Q: The target is RidA from Mytilus: MRSVLAVLILACTVQANNHYQSRKSKTPWWRHKPPCIPVTKRIIETDKAPIFNLPFSQAVLAGNTLYLSGQLGIDPVTLKLVPGGIIPETEQIFKNVGAVLEAAGGSMKDVVKVTAFLTDLTEYSSFNAVYMKFFPKKFPARSSCQVVAISQGAQLEIDVIAVIDKC

The starting nanobody, numbered sequentially like the target, is: EVQLVESGGGLVQAGGSLGLSCSASGLTFSIYINGWYRQAPGKQREFVARIYESGRTLYADTVKGRFTISRDNAKNTVYLQMNSLKPEDTAVYYCSSLLGMSEEYWGQGTLVTVSS

A model of the two together, with the target as the first chain:
């Protein structure tokens, strides 16, 4: 009676200790650093968003995280800023962002961070009104600030980070 | 001084073909985005075709399959081969060159008239 219980307790401790030792390491198996697993990187490109001969990609997909280059309200066909100021620029920016997201296998719902650069913060309410058409709920994180100038005399530039999760 | 000069415009019957060329002086086409645009009377200028440094091409939907843009970097020349021409292709055709986002040059234009 006593010997059977003592053997079972000892066997459990011996089995746990043997599992610990079998990993062939100077450190415990739960402390062993995994090997470096490189993150895959893919260049995203689509002709449904503006393409220039400049030293940047429209986006880079690193694992499941998509980093978009800053977008202007530029028509991808004409390569010109759309006329009419902040409202049409915001609309065209999110068309361009949407096209890049689609090329990466995502959509606007995958956006987790927006950075907005405005040349004039008095336009902030007009920008927000259009912005909410593209992000009606579950808003991404956002930063915004005023800058001195943007390419082509644009009033708005938007930088986006998305997480494209297959689950 | 940068100059872009178009040539090859003229009168052609519907269904016909015409080749345009654009020669540059004062710049090297190989680092530019080169393009063709057109403007019909009373209309806004519209995009026709573009060729990138990489050789990637883009076409307006209205010309896709009928027009072909190409570039000869050794001759510093961009071409537009126009096939299956329609009367609605009648316009002044302009060559363009873009470096970066804003350094842009235009030719004077060449008239293409497509008769029915």
């Amino acid at each position: 009676m006593r010997s059977v219980l003592a053997v079972l307790i000892l066997a459990c401790t011996v089995q746990a200790n043997n599992h610990y030792q079998s990993r062939k390491s100077k450190t415990p198996w739960w402390r062993h650093k995994p090997p470096c697993i490189p993150v895959t990187k893919r260049i995203i490109e689509t002709d449904k968003a503006p393409i220039f001969n400049l030293p940047f990609s429209q986006a880079v997909l690193a694992g499941n995280t998509l980093y978009l280059s800053g977008q202007l309200g530029i028509d991808p066909v004409t390569l010109k800023l759309v006329p009419g100021g902040i409202i049409p620029e915001t609309e065209q920016i999110f068309k361009n962002v949407g096209a890049v997201l689609e090329a990466a296998g995502g959509s606007m719902k995958d956006v987790v961070k927006v950075t907005a650069f405005l040349t004039d913060l008095t336009e902030y309410s007009s920008f927000n009104a259009v912005y909410m058409k593209f992000f009606p709920k579950k808003f991404p994180a956002r930063s915004s600030c005023q800058v001195v100038a943007i390419s082509q005399g644009a009033q708005l530039e938007i930088d986006v980070i998305a997480v494209i999760d297959k689950c | 001084e940068v100059q872009l000069v178009e040539s090859g415009g003229g009168l052609v019957q519907a269904g016909g073909s015409l080749g345009l060329s654009c020669s540059a002086s004062g710049l090297t086409f190989s680092i530019y985005i080169n393009g063709w645009y057109r403007q019909a009377p009373g209309k806004q200028r519209e995009f026709v075709a573009r060729i990138y440094e990489s050789g990637r091409t883009l076409y307006a939907d209205t010309v896709k399959g009928r027009f072909t843009i190409s570039r000869d970097n050794a001759k510093n020349t961009v071409y537009l081969q126009m096939n299956s021409l329609k009367p609605e292709d009648t316009a002044v055709y302009y060559c363009s060159s873009l470096l970066g986002m804003s350094e842009e040059y235009w030719g004077q234009g060449t008239l293409v008239t497509v008769s029915s």

A: Every structure here is computed, and whether an edit helps, harms or preserves binding is a prediction rather than a measurement.

Q: What does Y52W/L99F/M101Y do?

A: The calculation favors it, making it the running best. In CDR2, W52 keeps tyrosine's packing and backbone hydrogen bond with target I51. In CDR3, F99 reaches target N53, where leucine had no steady contact. Y101 retains methionine's contacts with target F52, L54, S151 and Q152 and adds I74, suggesting that a ring fills this largely hydrophobic patch better. Binder E53 now also packs on target N53, whose hydrogen bonding shifts from the backbone of binder Y32 to those of I31 and G100. No single edit can take the credit.

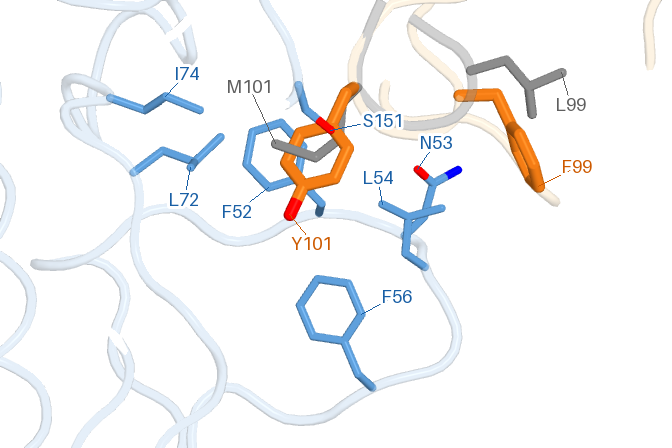
M101Y and L99F near target F52, N53, L54 and I74, with old side chains gray, new ones orange and target residues blue. In every panel, a dashed line is a polar contact in that particular model; only those that persist from model to model count as bonds in the text.

Q: How does E53H/S102K fare on top of that?

A: This step is also favored, and both edits carry forward. Binder H53, in CDR2, lies against target N53 as the glutamate did, while CDR3 position 102 has no steady contact as serine or lysine. Neighboring Y101 gains packing on target Q152, but these small differences do not clearly explain the result.

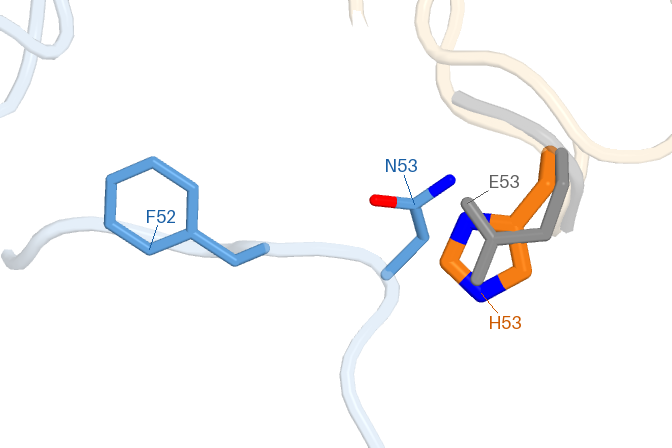
E53H beside target F52 and N53.

Q: What about I31D/F99W?

A: The pair is favored by the calculation and joins the running best. CDR1 position 31 hydrogen-bonds to target N53 through its backbone, so aspartate preserves that link. W99 covers target L54 as well as N53. The larger ring plausibly buries more surface, though its effect cannot be separated from that of D31.

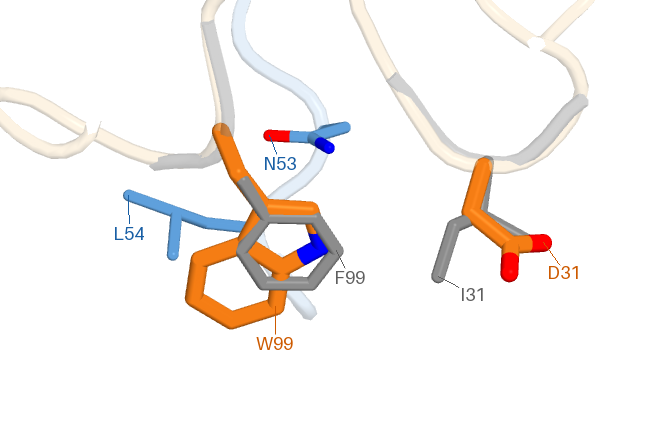
F99W and I31D with target N53 and L54.

Q: And H53F/W99L?

A: The calculation strongly disfavors it. Both new side chains only graze target N53, position 99 gives up target L54, and binder G100 loses its backbone hydrogen bond to N53. Binder L98 picks up target F52, apparently too little to compensate. Both replacements lack polar groups and leucine is much smaller than tryptophan, which may loosen the fit around the asparagine.

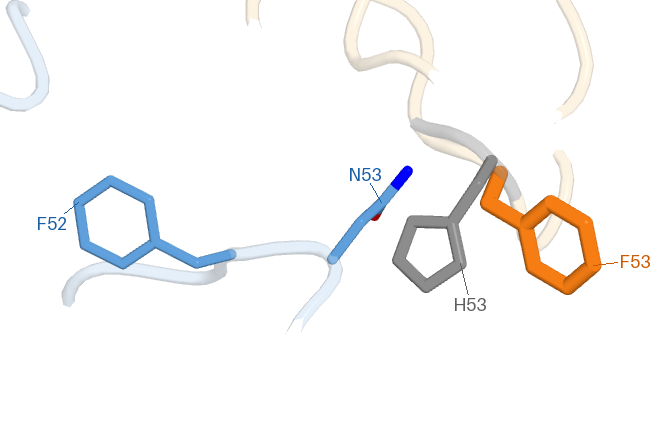
H53F next to target F52 and N53.

Q: What happens with D31N/L98E?

A: It is heavily disfavored. N31 keeps the backbone hydrogen bond to target N53. In CDR3, L98 rested against target L79, whereas glutamate only brushes N53, L79 and K80, with no salt bridge to the lysine. Binder Y101 also comes away from target F52 and I74. A charge in this hydrophobic spot may unsettle the loop, although D31N could contribute.

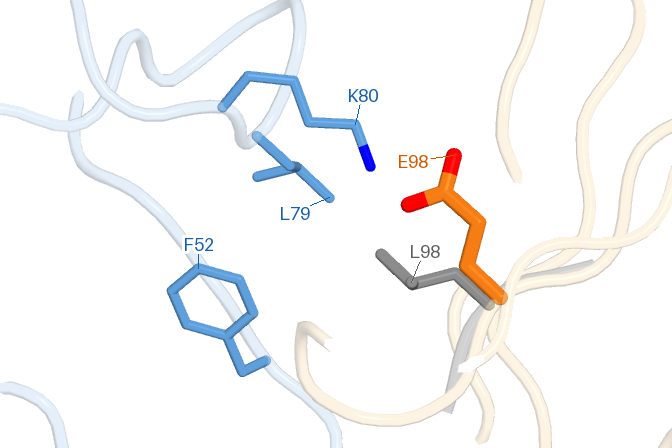
L98E among target F52, L79 and K80.

Q: How does L58N/G100M compare?

A: It is sharply disfavored, and no reliable binding pose emerges. In the running best, CDR2's L58 packs against target D47, and the G100 backbone hydrogen-bonds to target N53. Glycine permits tight approaches and backbone angles that methionine may not, but without a trustworthy structure the cause stays uncertain.

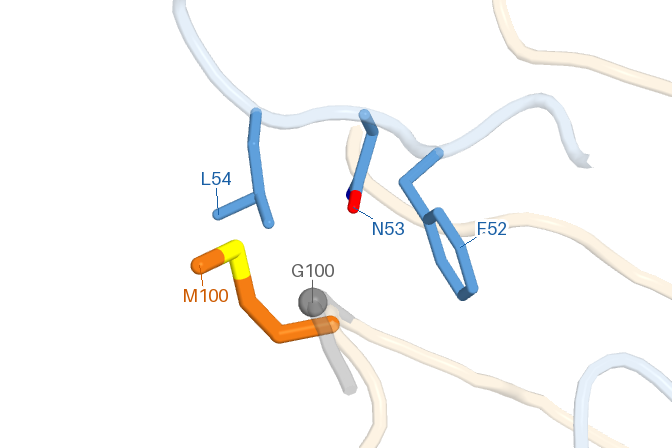
G100M laid onto the earlier design's pose, near target F52, N53 and L54.

Q: What comes of Y101I/E104R?

A: The calculation disfavors this step by a wide margin. I101 stays on much of the same patch and makes a backbone hydrogen bond to target Q152, but misses I74. At the end of CDR3, R104 trades the salt bridge with target K80 for a hydrogen bond to the target's T78 backbone. Binder I33 and L98 gain packing on target L79 and F52, respectively. Shorter reach and a positive charge near the lysine probably outweigh those gains.

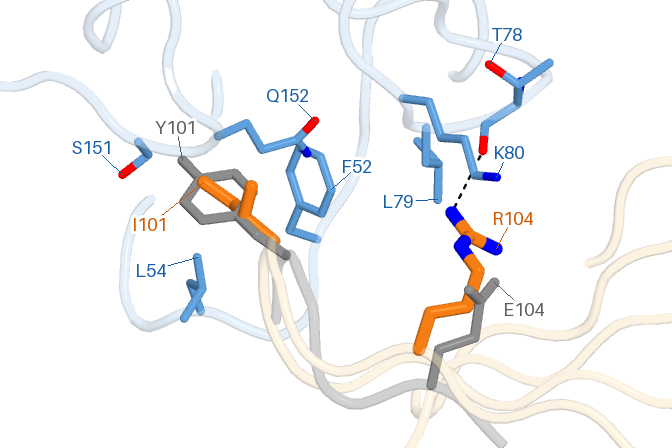
Y101I and E104R with target F52, L54, T78, K80 and Q152.

Q: What about R56W/L58I/Y101V?

A: It is strongly disfavored, with no dependable pose to inspect. In the running best, CDR2's R56 packs on target E45 and I51 and forms salt bridges with E45 and D47, which tryptophan cannot do. Isoleucine changes the shape beside target D47, and valine is far shorter than Y101. Any of these could matter.

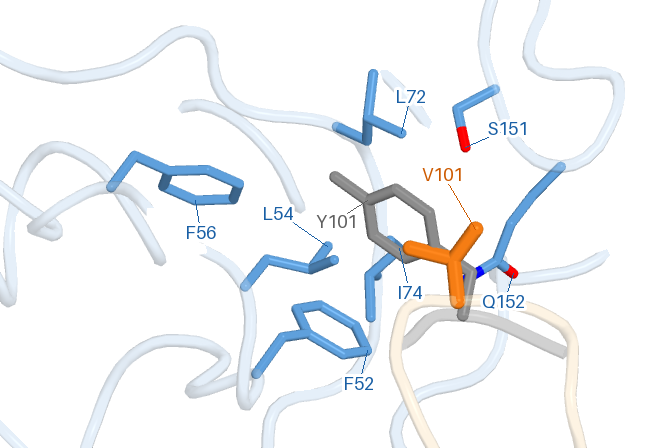
Y101V beside target F52, L54, I74, S151 and Q152.

Q: Where does W99N/E104P land?

A: Far behind the running best, as the calculation disfavors it. N99 hydrogen-bonds to target N53 but gives up tryptophan's packing on N53 and L54. P104 has no steady contact, so the salt bridge to target K80 disappears, and proline also constrains the backbone. The new hydrogen bond seems a poor exchange for those losses.

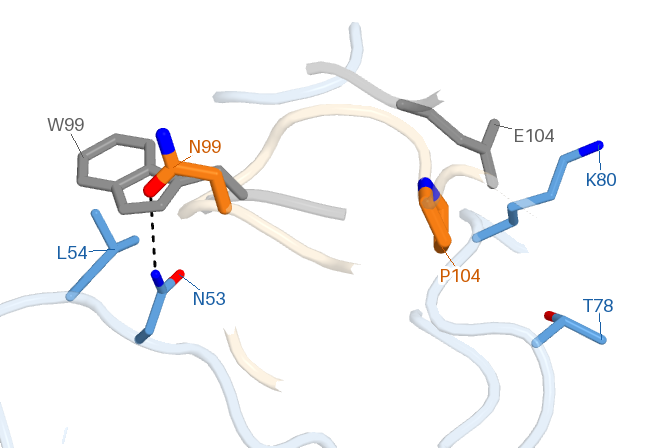
W99N and E104P with target N53, L54, T78 and K80.

Q: And H53N/R56Y?

A: This pair is greatly disfavored. The binder's new asparagine makes only glancing contact with the target's N53, where histidine packed. Y56 hydrogen-bonds to target D47 and packs on D47 and I51, but loses E45 and the salt bridges. A neutral hydroxyl is probably a weak substitute for arginine's charge beside these acidic residues.

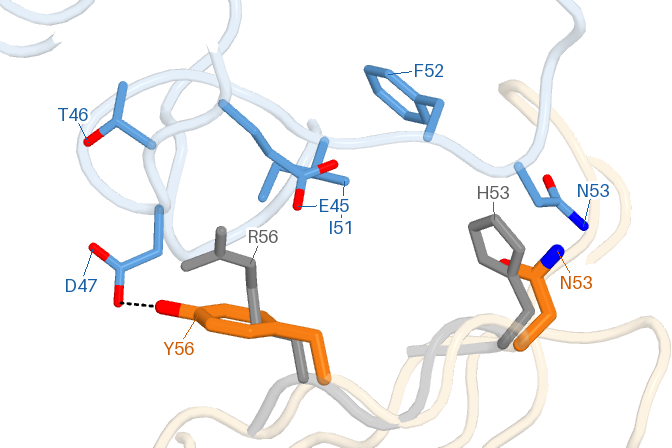
R56Y and H53N near target E45, D47, I51 and N53.

Q: What does R56I/Y101W do?

A: The calculation weighs heavily against it. Short, uncharged I56 hardly reaches target E45, D47 or I51. W101 keeps target S151 and Q152 but leaves the hydrophobic F52, L54 and I74, so the bigger ring may not seat as tyrosine does. Binder I33 gains packing on target L79, seemingly a small return.

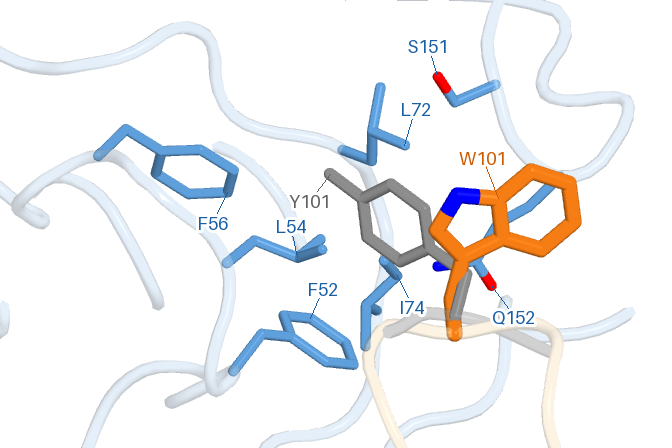
Y101W by target F52, L54, I74, S151 and Q152.

Q: How about L58F/Y101M?

A: It is disfavored, and by a lot. F58 packs on target V77 instead of D47. Restoring the starting methionine at 101 keeps target F52, L54 and Q152, with a backbone hydrogen bond to the last, but drops I74 and S151. That fits the idea that tyrosine covers the patch more fully, though the shift at 58 may also cost.

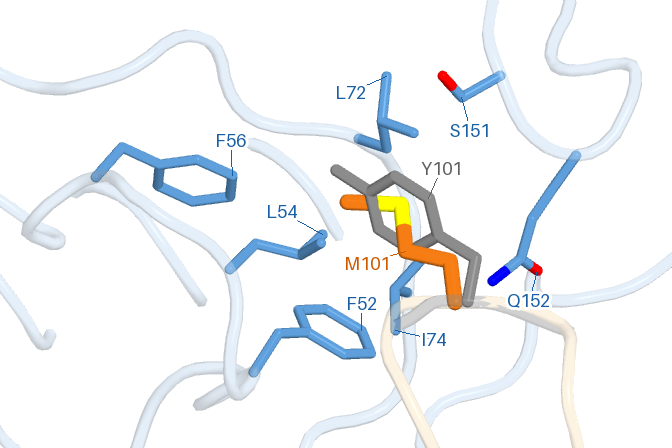
Y101M with target F52, L54, I74, S151 and Q152.

Q: What is the result of I33F/R50P/L58I?

A: The calculation strongly disfavors it and finds no convincing pose. In the running best, CDR1's I33 sits against target F52 and N53, while CDR2's R50 hydrogen-bonds to the target's V77 backbone and packs on L79. Phenylalanine may crowd the first site, and proline cannot supply that hydrogen bond and may distort the strand. The part played by L58I is unclear.

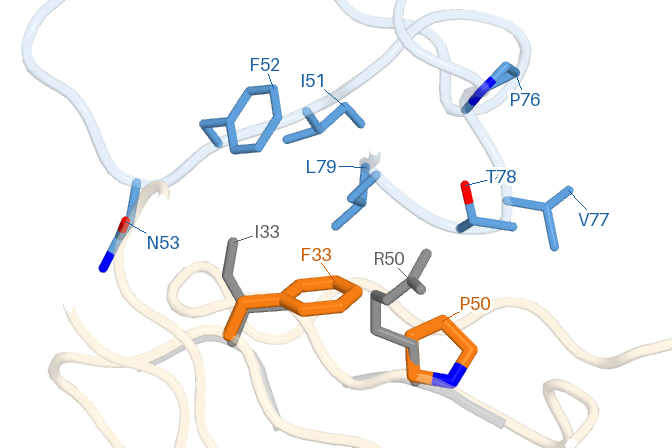
I33F and R50P laid onto the earlier design's pose, near target F52, N53, V77 and L79.

Q: What about Y32P/L58I?

A: It too is heavily disfavored, and its pose is unresolved. CDR1's Y32 only skims target N53, so proline might act by reshaping the loop between binder D31 and I33. Isoleucine branches closer to the backbone than leucine and may fit poorly by target D47. Every variant carrying L58I lacks a reliable pose, but each has other edits too.

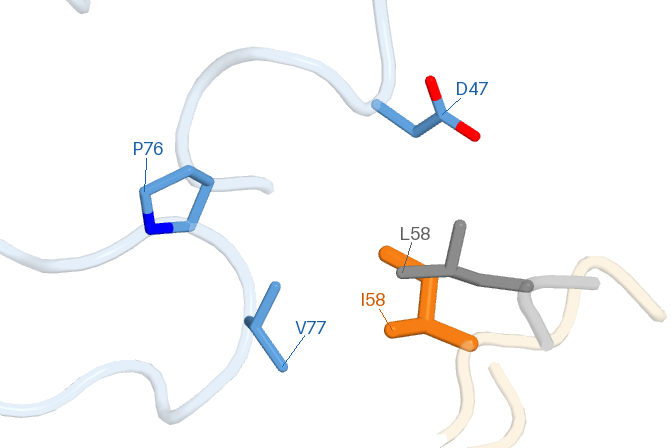
L58I near target D47, P76 and V77.

Q: How does R56L/Y101W fare?

A: The calculation disfavors it, though less severely than R56I/Y101W. L56 forms no salt bridges and makes only slight contact with target D47 and I51. W101 packs on target F52, S151 and Q152, still missing L54 and I74. These two variants differ only at 56, so leucine appears better tolerated there than isoleucine, perhaps because the tryptophan keeps F52.

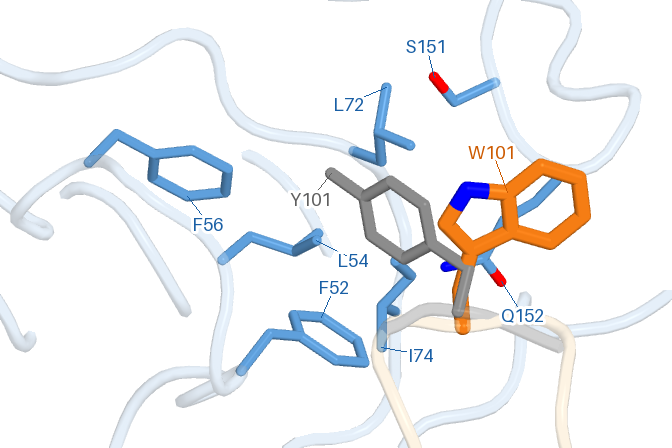
Y101W among target F52, L54, I74, S151 and Q152.

Q: And R56Y/Y101L?

A: This step is strongly disfavored. Y56 again hydrogen-bonds to and packs on target D47, but leaves E45 and I51. L101 holds target F52 and L54 and a backbone hydrogen bond to Q152, while losing its packing on I74, S151 and Q152. Lost charge pairing and thinner coverage of the patch are both plausible causes.

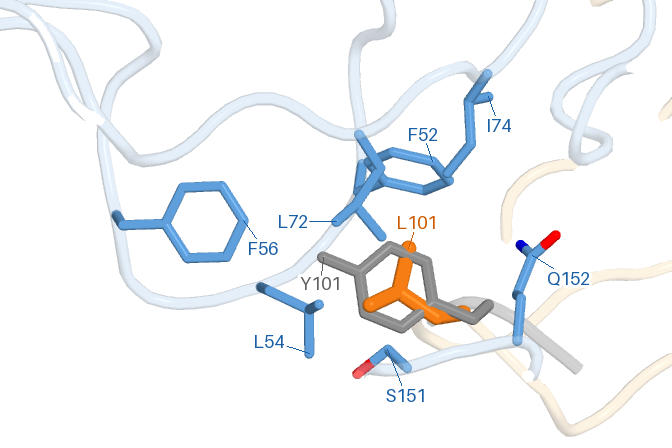
Y101L beside target F52, L54, I74, S151 and Q152.

Q: Which design is best overall?

A: The one from the third step, carrying I31D/Y52W/E53H/L99W/M101Y/S102K. The calculation favors it greatly over the start, with moderate confidence in the predicted interface.

Its sequence is: EVQLVESGGGLVQAGGSLGLSCSASGLTFSDYINGWYRQAPGKQREFVARIWHSGRTLYADTVKGRFTISRDNAKNTVYLQMNSLKPEDTAVYYCSSLWGYKEEYWGQGTLVTVSS

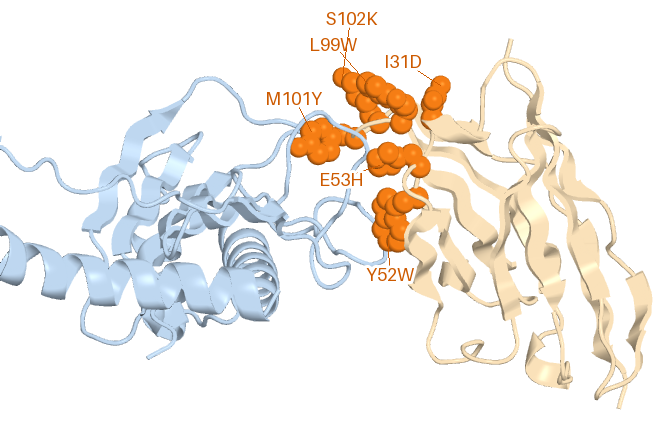
The whole final complex, target pale blue and binder pale orange, with side chains that differ from the start as orange spheres.

Q: What does this target want from a binder?

A: The predictions favor aromatic side chains along the target loop from I51 to L54: binder W52 on I51, H53 on N53, and W99 across N53 and L54. They favor tyrosine at 101, the only residue tried there that reaches target I74 along with F52, L54, S151 and Q152. The backbones of binder 31 and G100 hydrogen-bond to target N53, and I33, F47, R50, L58 and L98 supply further packing. Complementary charges complete the site, with binder R56 facing target E45 and D47, and binder E104 facing target K80.

The predictions disfavor variants that remove those charges, shrink 99, replace Y101 or L58, put a charge at 98 or bulk at 100, or introduce proline at 32, 50 or 104. Because the edits always come in combination, each preference for a single position remains an inference.